A tyrosine projecting from a β-strand was the most distinctive residue of the site studied on Hfq, an RNA-binding protein from the Terrabacteria group. Nearby lay a second strand, a proline-containing loop and a partly hydrophobic helix. The binder was a helical minibinder of 84 residues. All structures and changes in binding came from computational prediction, and none was tested at the bench.

Target sequence: MARTPTNLQDAVLNQIRKGNIPVTVYLVNGVQLKGVIRAFDNFTVMLEHEGKQLMVYKHAISTVSPMRPVNYLPASANAEQRRPAPAEGPGGG

Starting binder sequence: SNLEYSKEDLKLQREFAKLAIKFIRAKRKGDEKKQERLMRKLIKVMVKFVRRMRKKGYSIEDALSNLFPLGFDEFYEKVKKRLQ

A model of the two together, with the target as the first chain:
């Protein structure tokens, strides 16, 4: 409760971590690391890659691509908003 | 909700990731012409991916979160405009 995610990306990272969803981490230098996110803070991501724990600085990361879709909204809260009406998009926008 | 990617979804995800690396490199080098070119390519890939995710019932926000885009707020408006 004391912390609030500062942006959507941190909320998604937390869902990926809690769900043990495998990811591909793309580094700016072109290296690709496949693994599971074990922890992260404002500056770093801890990735379990091939049995090793790697601390990766966020500024070295280009993209974190989950291997399965991540549903940011809880299933119970999202049920009505997931109606098949893809042409509508978010309201009002 | 379907929490699976098709082969085409994965292809778009990989294409986005490769372009994102190039975009970040161009931004860090101050190459504004390349940044603009890559931004247009990124938006095209994002729009294709978002349309596919929307057919699966995801909101625009959830679809974009699955790409983990750079500068989400700015990309969101550009993608939303093109979905019109």
């Amino acid at each position: 409760m004391a912390r609030t995610p500062t942006n959507l990306q941190d909320a998604v990272l937390n869902q990926i971590r809690k769900g043990n969803i495998p990811v591909t981490v793309y580094l700016v230098n072109g290296v690709q690391l496949k693994g599971v996110i074990r922890a992260f803070d404002n500056f770093t991501v801890m990735l379990e890659h091939e049995g090793k724990q790697l601390m990766v600085y966020k500024h070295a990361i280009s993209t974190v691509s989950p291997m399965r879709p991540v549903n940011y909204l809880p299933a119970s809260a999202n049920a009505e908003q997931r109606r098949p009406a893809p042409a509508e998009g978010p309201g009002g926008g | 909700s379907n929490l699976e990617y098709s082969k085409e979804d994965l292809k778009l995800q990989r294409e986005f990731a490769k372009l994102a690396i190039k975009f970040i490199r161009a931004k860090r080098k101050g190459d504004e012409k390349k940044q603009e070119r890559l931004m247009r390519k990124l938006i095209k890939v994002m729009v294709k991916f978002v349309r596919r995710m929307r057919k699966k019932g995801y909101s625009i926000e959830d679809a974009l979160s699955n790409l983990f885009p750079l500068g989400f707020d700015e990309f969101y408006e550009k993608v939303k405009k093109r979905l019109q």

In the starting model, the binder's first helix crossed the target's strands, placing Ala17 and Ile21 against target Tyr26. Binder Tyr5 and Tyr58 met the target loop around Pro69, while binder Phe68 lay against the target's helix and Val64. Each round was made from, and compared with, the parent sequence, meaning the best design up to that point.

Round 1, Q13I/I24W, gave a poorer predicted binder. In the binder's first helix, Gln13 had rested on target Ser65 and hydrogen-bonded to the backbone of Pro66, a bond that an isoleucine side chain cannot make. Trp24 kept contact with target Val28 but exchanged Ser62 for His59, and neighbouring hydrogen bonds to Ser62 and His59 disappeared. Either swap could have been responsible.

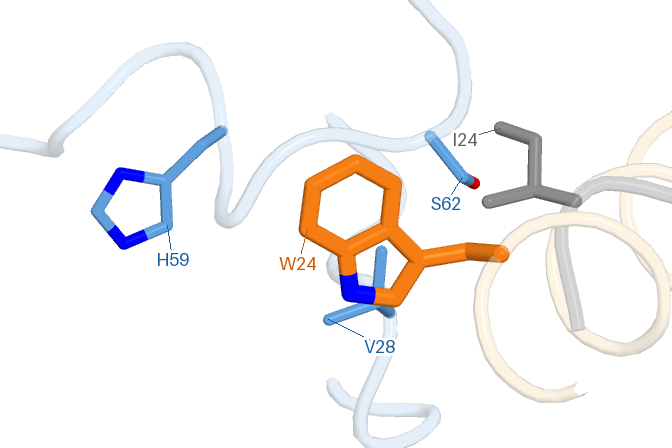
The I24W swap near target Val28, His59 and Ser62, with the old side chain in gray, the new one in orange and target residues in blue. Each close-up shows one of several predicted models, with close polar atoms joined by dashes; the text goes by what most predictions agree on, which may be fewer bonds.

In round 2, R14F/Y58A was predicted to be severely damaging. Arg14, in the binder's first helix, had only grazed target Tyr26, whereas the loop residue Tyr58 had lain against target Pro69. The variant could not be placed reliably, so the loss of this ring-on-proline packing was only a plausible explanation.

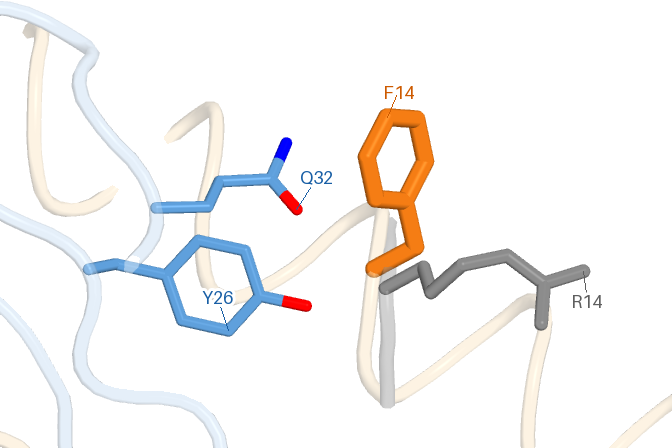
The R14F swap beside target Tyr26 and Gln32.

The swaps S1A/N2E made round 3 a poorer predicted binder. At the binder's N-terminus, Ser1 had brushed target Asn71 and Asn2 had no stable partner. Neither replacement engaged the target, and the contacts offered little explanation.

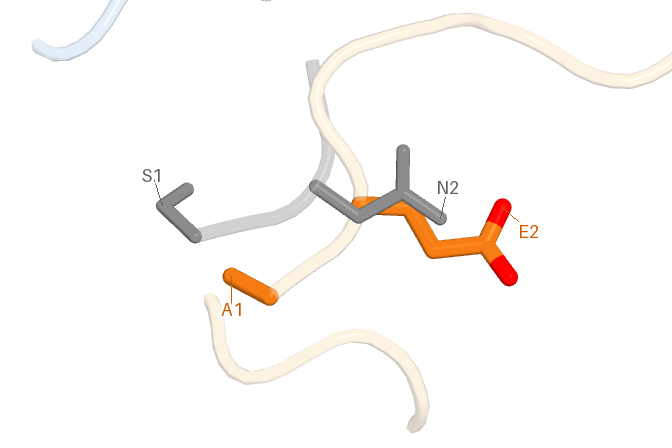
The S1A/N2E swaps, with the old binder laid onto the new pose and no target residue close enough to draw.

Round 4 introduced Y5R/K55A and produced a much poorer predicted binder. Tyr5, in the binder's opening loop, had lain along target Met67, Arg68 and Pro69, while Lys55 in its second helix had no lasting contact. No dependable pose emerged, but replacing an aromatic ring with a positive charge beside target Arg68 seemed the likelier cause.

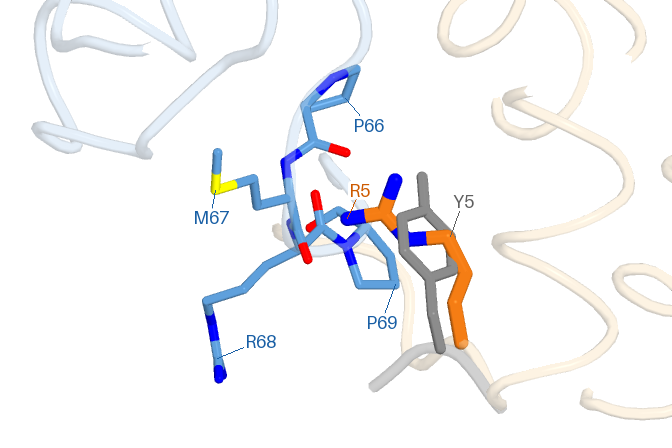
The Y5R swap, laid onto the earlier pose, with target Pro66, Met67, Arg68 and Pro69.

For L3H/Y5W, in round 5, the predicted effect was highly damaging. Binder Leu3 had only skimmed the target loop that Tyr5 covered. Tryptophan preserved aromatic character, yet the binding mode became uncertain, perhaps because the larger ring fitted that loop badly. A contribution from the new histidine could not be excluded.

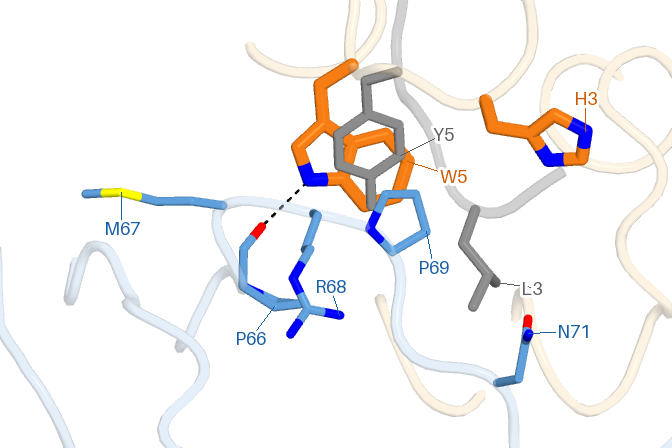
The L3H/Y5W swaps alongside target Met67, Arg68, Pro69 and Asn71.

Round 6 paired S1E/I60V, which was predicted to be damaging. Binder Glu1 lost the serine's faint contact with target Asn71, which binder Tyr58 now met. Position 60, in the third helix, had no persistent target contact before or after. These small changes did not explain the outcome.

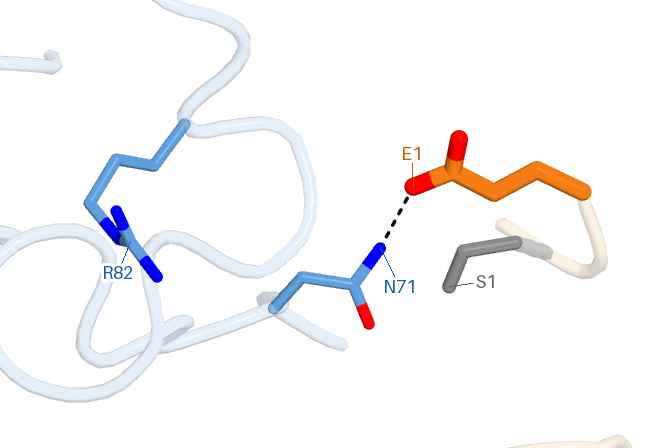
The S1E swap with target Asn71 and Arg82.

With L3V/A17F, round 7 yielded a far poorer predicted binder. The methyl group of binder Ala17 had sat directly against target Tyr26, where a phenyl ring may have been too bulky to let the first helix settle. This remained an inference, since the variant had no trustworthy pose and the peripheral Leu3 had also changed.

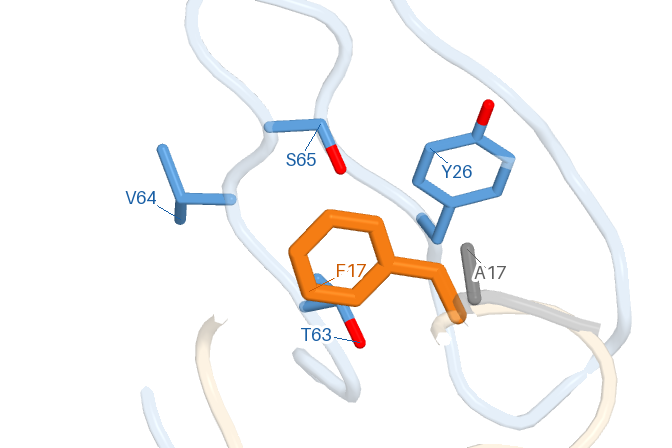
The A17F swap, laid onto the earlier pose, near target Tyr26, Thr63 and Ser65.

Y5H/A17E, tested in round 8, was predicted to be very damaging. Histidine offered the target loop a smaller, more polar ring, and glutamate brought length and charge to the close approach at target Tyr26. Both were credible liabilities, but the modelled complex was too uncertain to show new contacts.

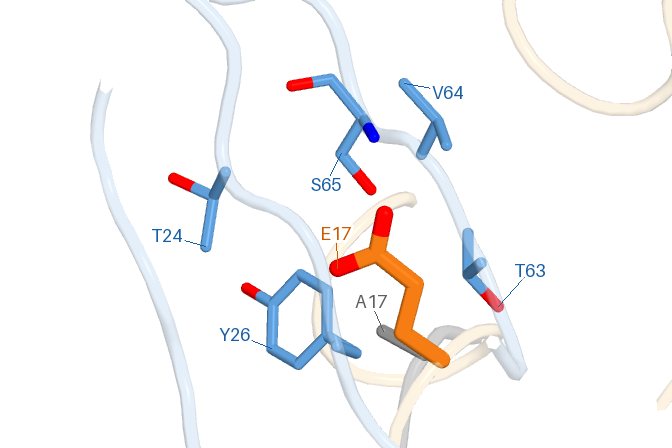
The A17E swap, laid onto the earlier pose, among target Thr24, Tyr26, Thr63 and Ser65.

Round 9, E36R/F68I, gave a better predicted binder. In the loop after the binder's third helix, Ile68 retained the phenylalanine's contacts with target Gln9, Val12, Leu13 and Val64 and added a main-chain hydrogen bond to Val64. Binder Leu70 likewise paired with the backbone of target Ser62, although Ile21 lost its bond to that residue. The β-branched isoleucine may have encouraged an extended conformation alongside the target strand. Position 36, in the second helix, stayed out of the interface, but its effect was not isolated. Both swaps entered the parent sequence.

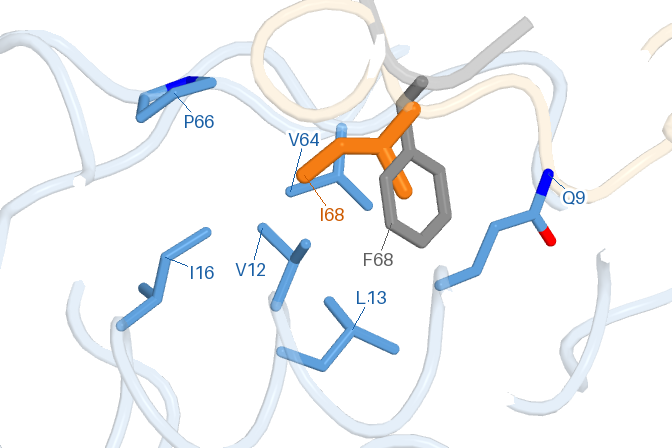
The F68I swap against target Gln9, Val12, Leu13 and Val64.

In round 10, Y58V/I68E was predicted to be damaging. Binder Glu68 hydrogen-bonded to target Gln9 but gave up Val12, Leu13 and Val64, and the backbone pairing with Val64 and Ser62 was lost. A carboxylate was presumably ill suited to this hydrophobic patch. Binder Val58 also failed to reach target Pro69 and Asn71, which the tyrosine had covered.

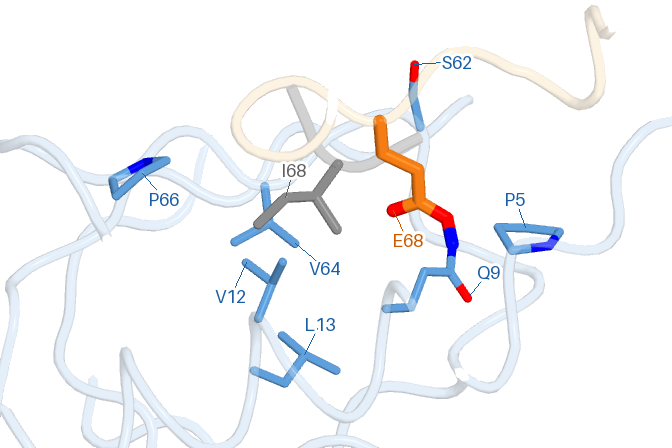
The I68E swap with target Gln9, Val12, Leu13 and Val64.

The Y5K/I68L variant of round 11 was a much poorer predicted binder. Lysine removed the binder's ring from target Met67, Arg68 and Pro69, while leucine kept position 68 hydrophobic but lacked β-branching. Without a reliable pose, the structure could not indicate which mattered more.

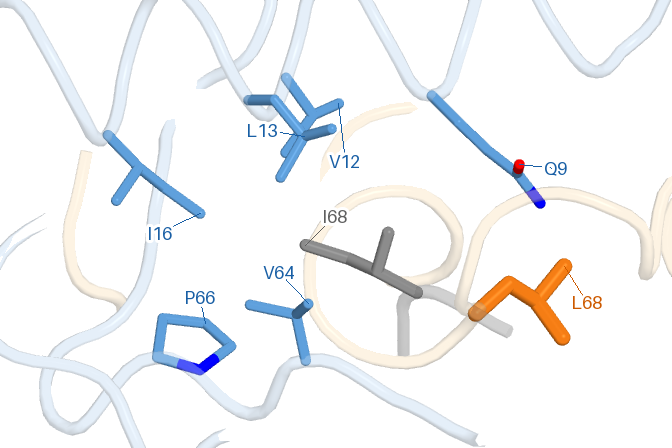
The I68L swap, laid onto the earlier pose, near target Val12, Leu13, Ile16 and Val64.

Round 12 introduced P69V/Y76W and produced a far better predicted binder. In the binder's fourth helix, Tyr76 had touched target Leu8, whereas the broader tryptophan lay on Pro5 and Gln9. Binder Val69 kept the backbone hydrogen bond to target Gln9, and may have let the loop extend more freely than proline did. Binder Ile21 regained target Tyr26 and Ser62, while contacts from binder Phe16 and Ser65 lapsed. The swaps shared the credit and were carried forward together.

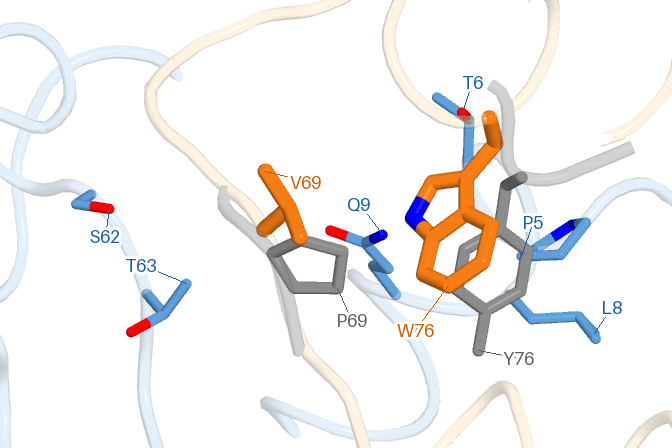
The P69V/Y76W swaps near target Pro5, Leu8, Gln9 and Thr63.

L3F/V69N, in round 13, was predicted to be strongly damaging. Binder Asn69 left target Gln9 and hydrogen-bonded to the backbone of Lys58 and Ile61, while Phe3 scarcely reached target Pro69. The binder shifted, separating its Ile21 from target Tyr26 and Ser62. The new polar bonds may thus have come at the expense of the wider fit.

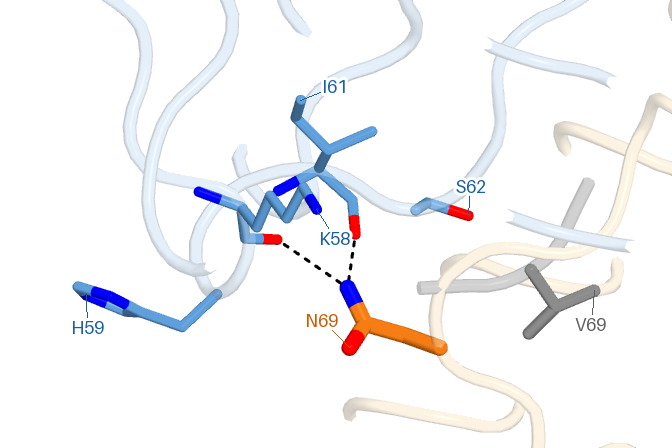
The V69N swap, with the old binder laid onto the new pose, beside target Lys58, His59, Ile61 and Ser62.

Round 14 combined Y5R/D62R into a much poorer predicted binder. Binder Arg5 bonded to the backbone of target Pro66 and Met67 but no longer covered Arg68 or Pro69. In the third helix, Arg62 bonded to target Asn71 in place of the aspartate's contact with Leu73. Binder Gly71 also lost its main-chain pairing with target Ile61 and Ser62, and the arginines' hydrogen bonds apparently did not compensate.

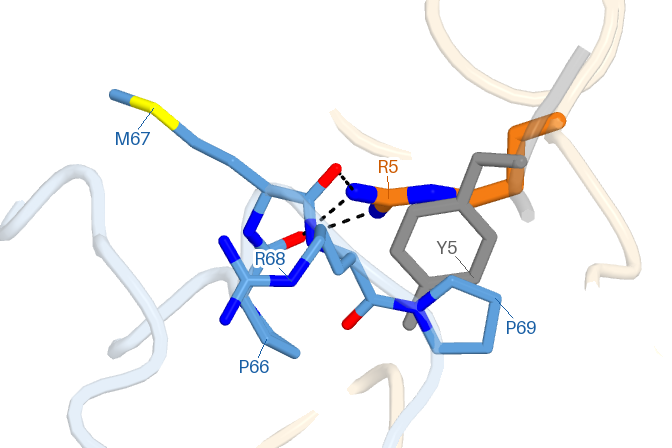
The Y5R swap along target Pro66, Met67, Arg68 and Pro69.

For Y5M/A17V in round 15, the predicted effect was severely damaging. Methionine offered the target loop hydrophobicity without a flat ring, and valine added branching where binder Ala17 had met target Tyr26. Even these modest changes may have spoiled the fit, although no credible pose was available to confirm it.

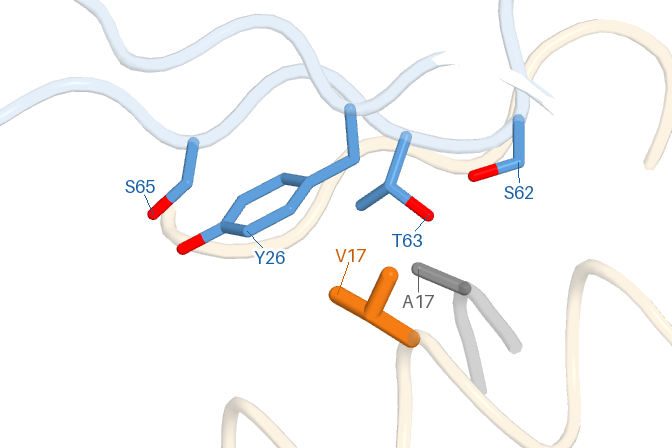
The A17V swap near target Tyr26, Ser62, Thr63 and Ser65.

A17Y/W76Q made round 16 a far poorer predicted binder. The placement of this variant was also unresolved. Tyrosine probably crowded target Tyr26, while glutamine lacked the broad surface that binder Trp76 had presented to target Pro5 and Gln9.

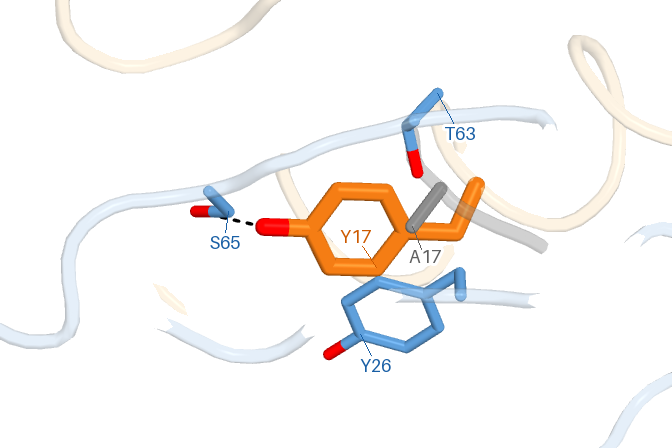
The A17Y swap beside target Tyr26, Thr63 and Ser65.

In round 17, R25V/I68Y was predicted to be highly damaging. Arg25, in the binder's first helix, had hydrogen-bonded to the backbone of target Val28 and Asn29, whereas valine merely grazed Val28. Binder Tyr68 touched target Gln9 and Val64 but lost Val12, and much of the loop's backbone pairing came undone. As with the original phenylalanine, an aromatic ring here seemed less compatible with that pairing.

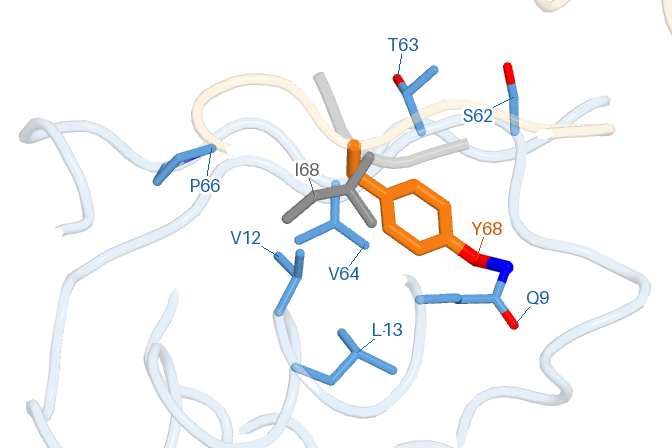
The I68Y swap among target Gln9, Val12, Leu13 and Val64.

Round 18, Y5L/Y58V, yielded a much poorer predicted binder. Binder Leu5 held target Met67 and Pro69 but not Arg68, and Val58 lost the tyrosine's contacts with target Pro69 and Asn71. Binder Gly71 also came unpaired from the target strand. The smaller aliphatic side chains appeared unable to cover the target loop as the tyrosines had.

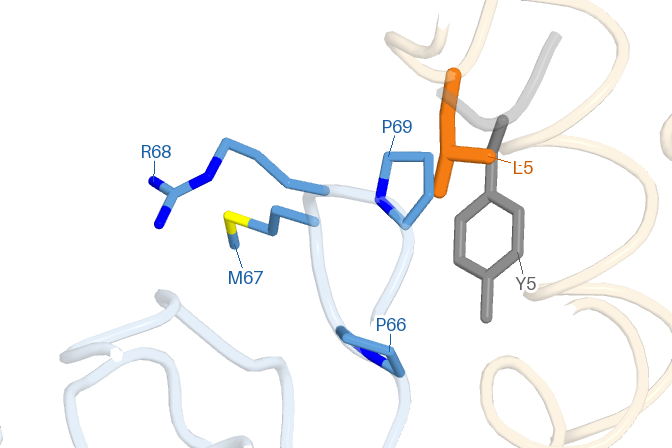
The Y5L swap with target Pro66, Met67, Arg68 and Pro69.

The A17Q/L70A pair of round 19 was predicted to be very damaging. Binder Gln17 hydrogen-bonded to target Tyr26 and Ser65, but Ile21 came away from target Tyr26 and Val28, suggesting that the longer side chain displaced the helix. In the binder's loop, Ala70 kept the backbone bond to target Ser62 but lost the leucine's hydrophobic contacts with Leu13, Ile61 and Val64. Either loss of packing could have outweighed the new bonds.

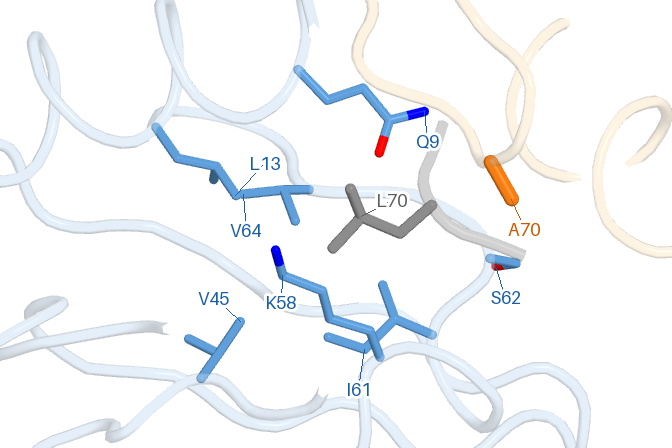
The L70A swap near target Leu13, Val45, Ile61, Ser62 and Val64.

The best design overall was that of round 12, which carried E36R/F68I/P69V/Y76W. It was a far better predicted binder than the starting design, and its interface was modelled with confidence.

Final binder sequence: SNLEYSKEDLKLQREFAKLAIKFIRAKRKGDEKKQRRLMRKLIKVMVKFVRRMRKKGYSIEDALSNLIVLGFDEFWEKVKKRLQ

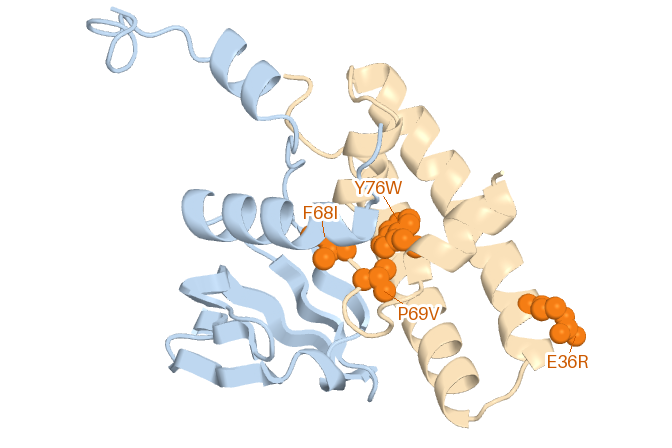
The whole final complex, with the target in pale blue, the binder in pale orange and side chains that differ from the start as orange spheres.

Taken together, the predictions favored a binder whose loop at positions 68 to 71 paired, backbone to backbone, with target Ile61, Ser62 and Val64. The preferred loop had β-branched Ile68 and Val69, followed by Leu70 to cover target Leu13, Ile61 and Val64, and it was accompanied by a broad aromatic, Trp76, on the target's helix. Along the binder's first helix, the models favored a small Ala17 against target Tyr26, aliphatic Ile21 and Ile24 around target Val28, and hydrogen-bond donors at Gln13, Arg25 and Arg28 to reach the target backbone. Binder Tyr5 and Tyr58 were best kept as tyrosines around target Pro69.

The predictions disfavored larger residues at binder position 17, a charged or aromatic residue at 68, polar replacements at 69 and 76, and shortened side chains at 25, 58 and 70. New side-chain hydrogen bonds repeatedly failed to make up for lost packing or backbone pairing. Because every round changed two residues at once, these preferences remained inferences from paired swaps.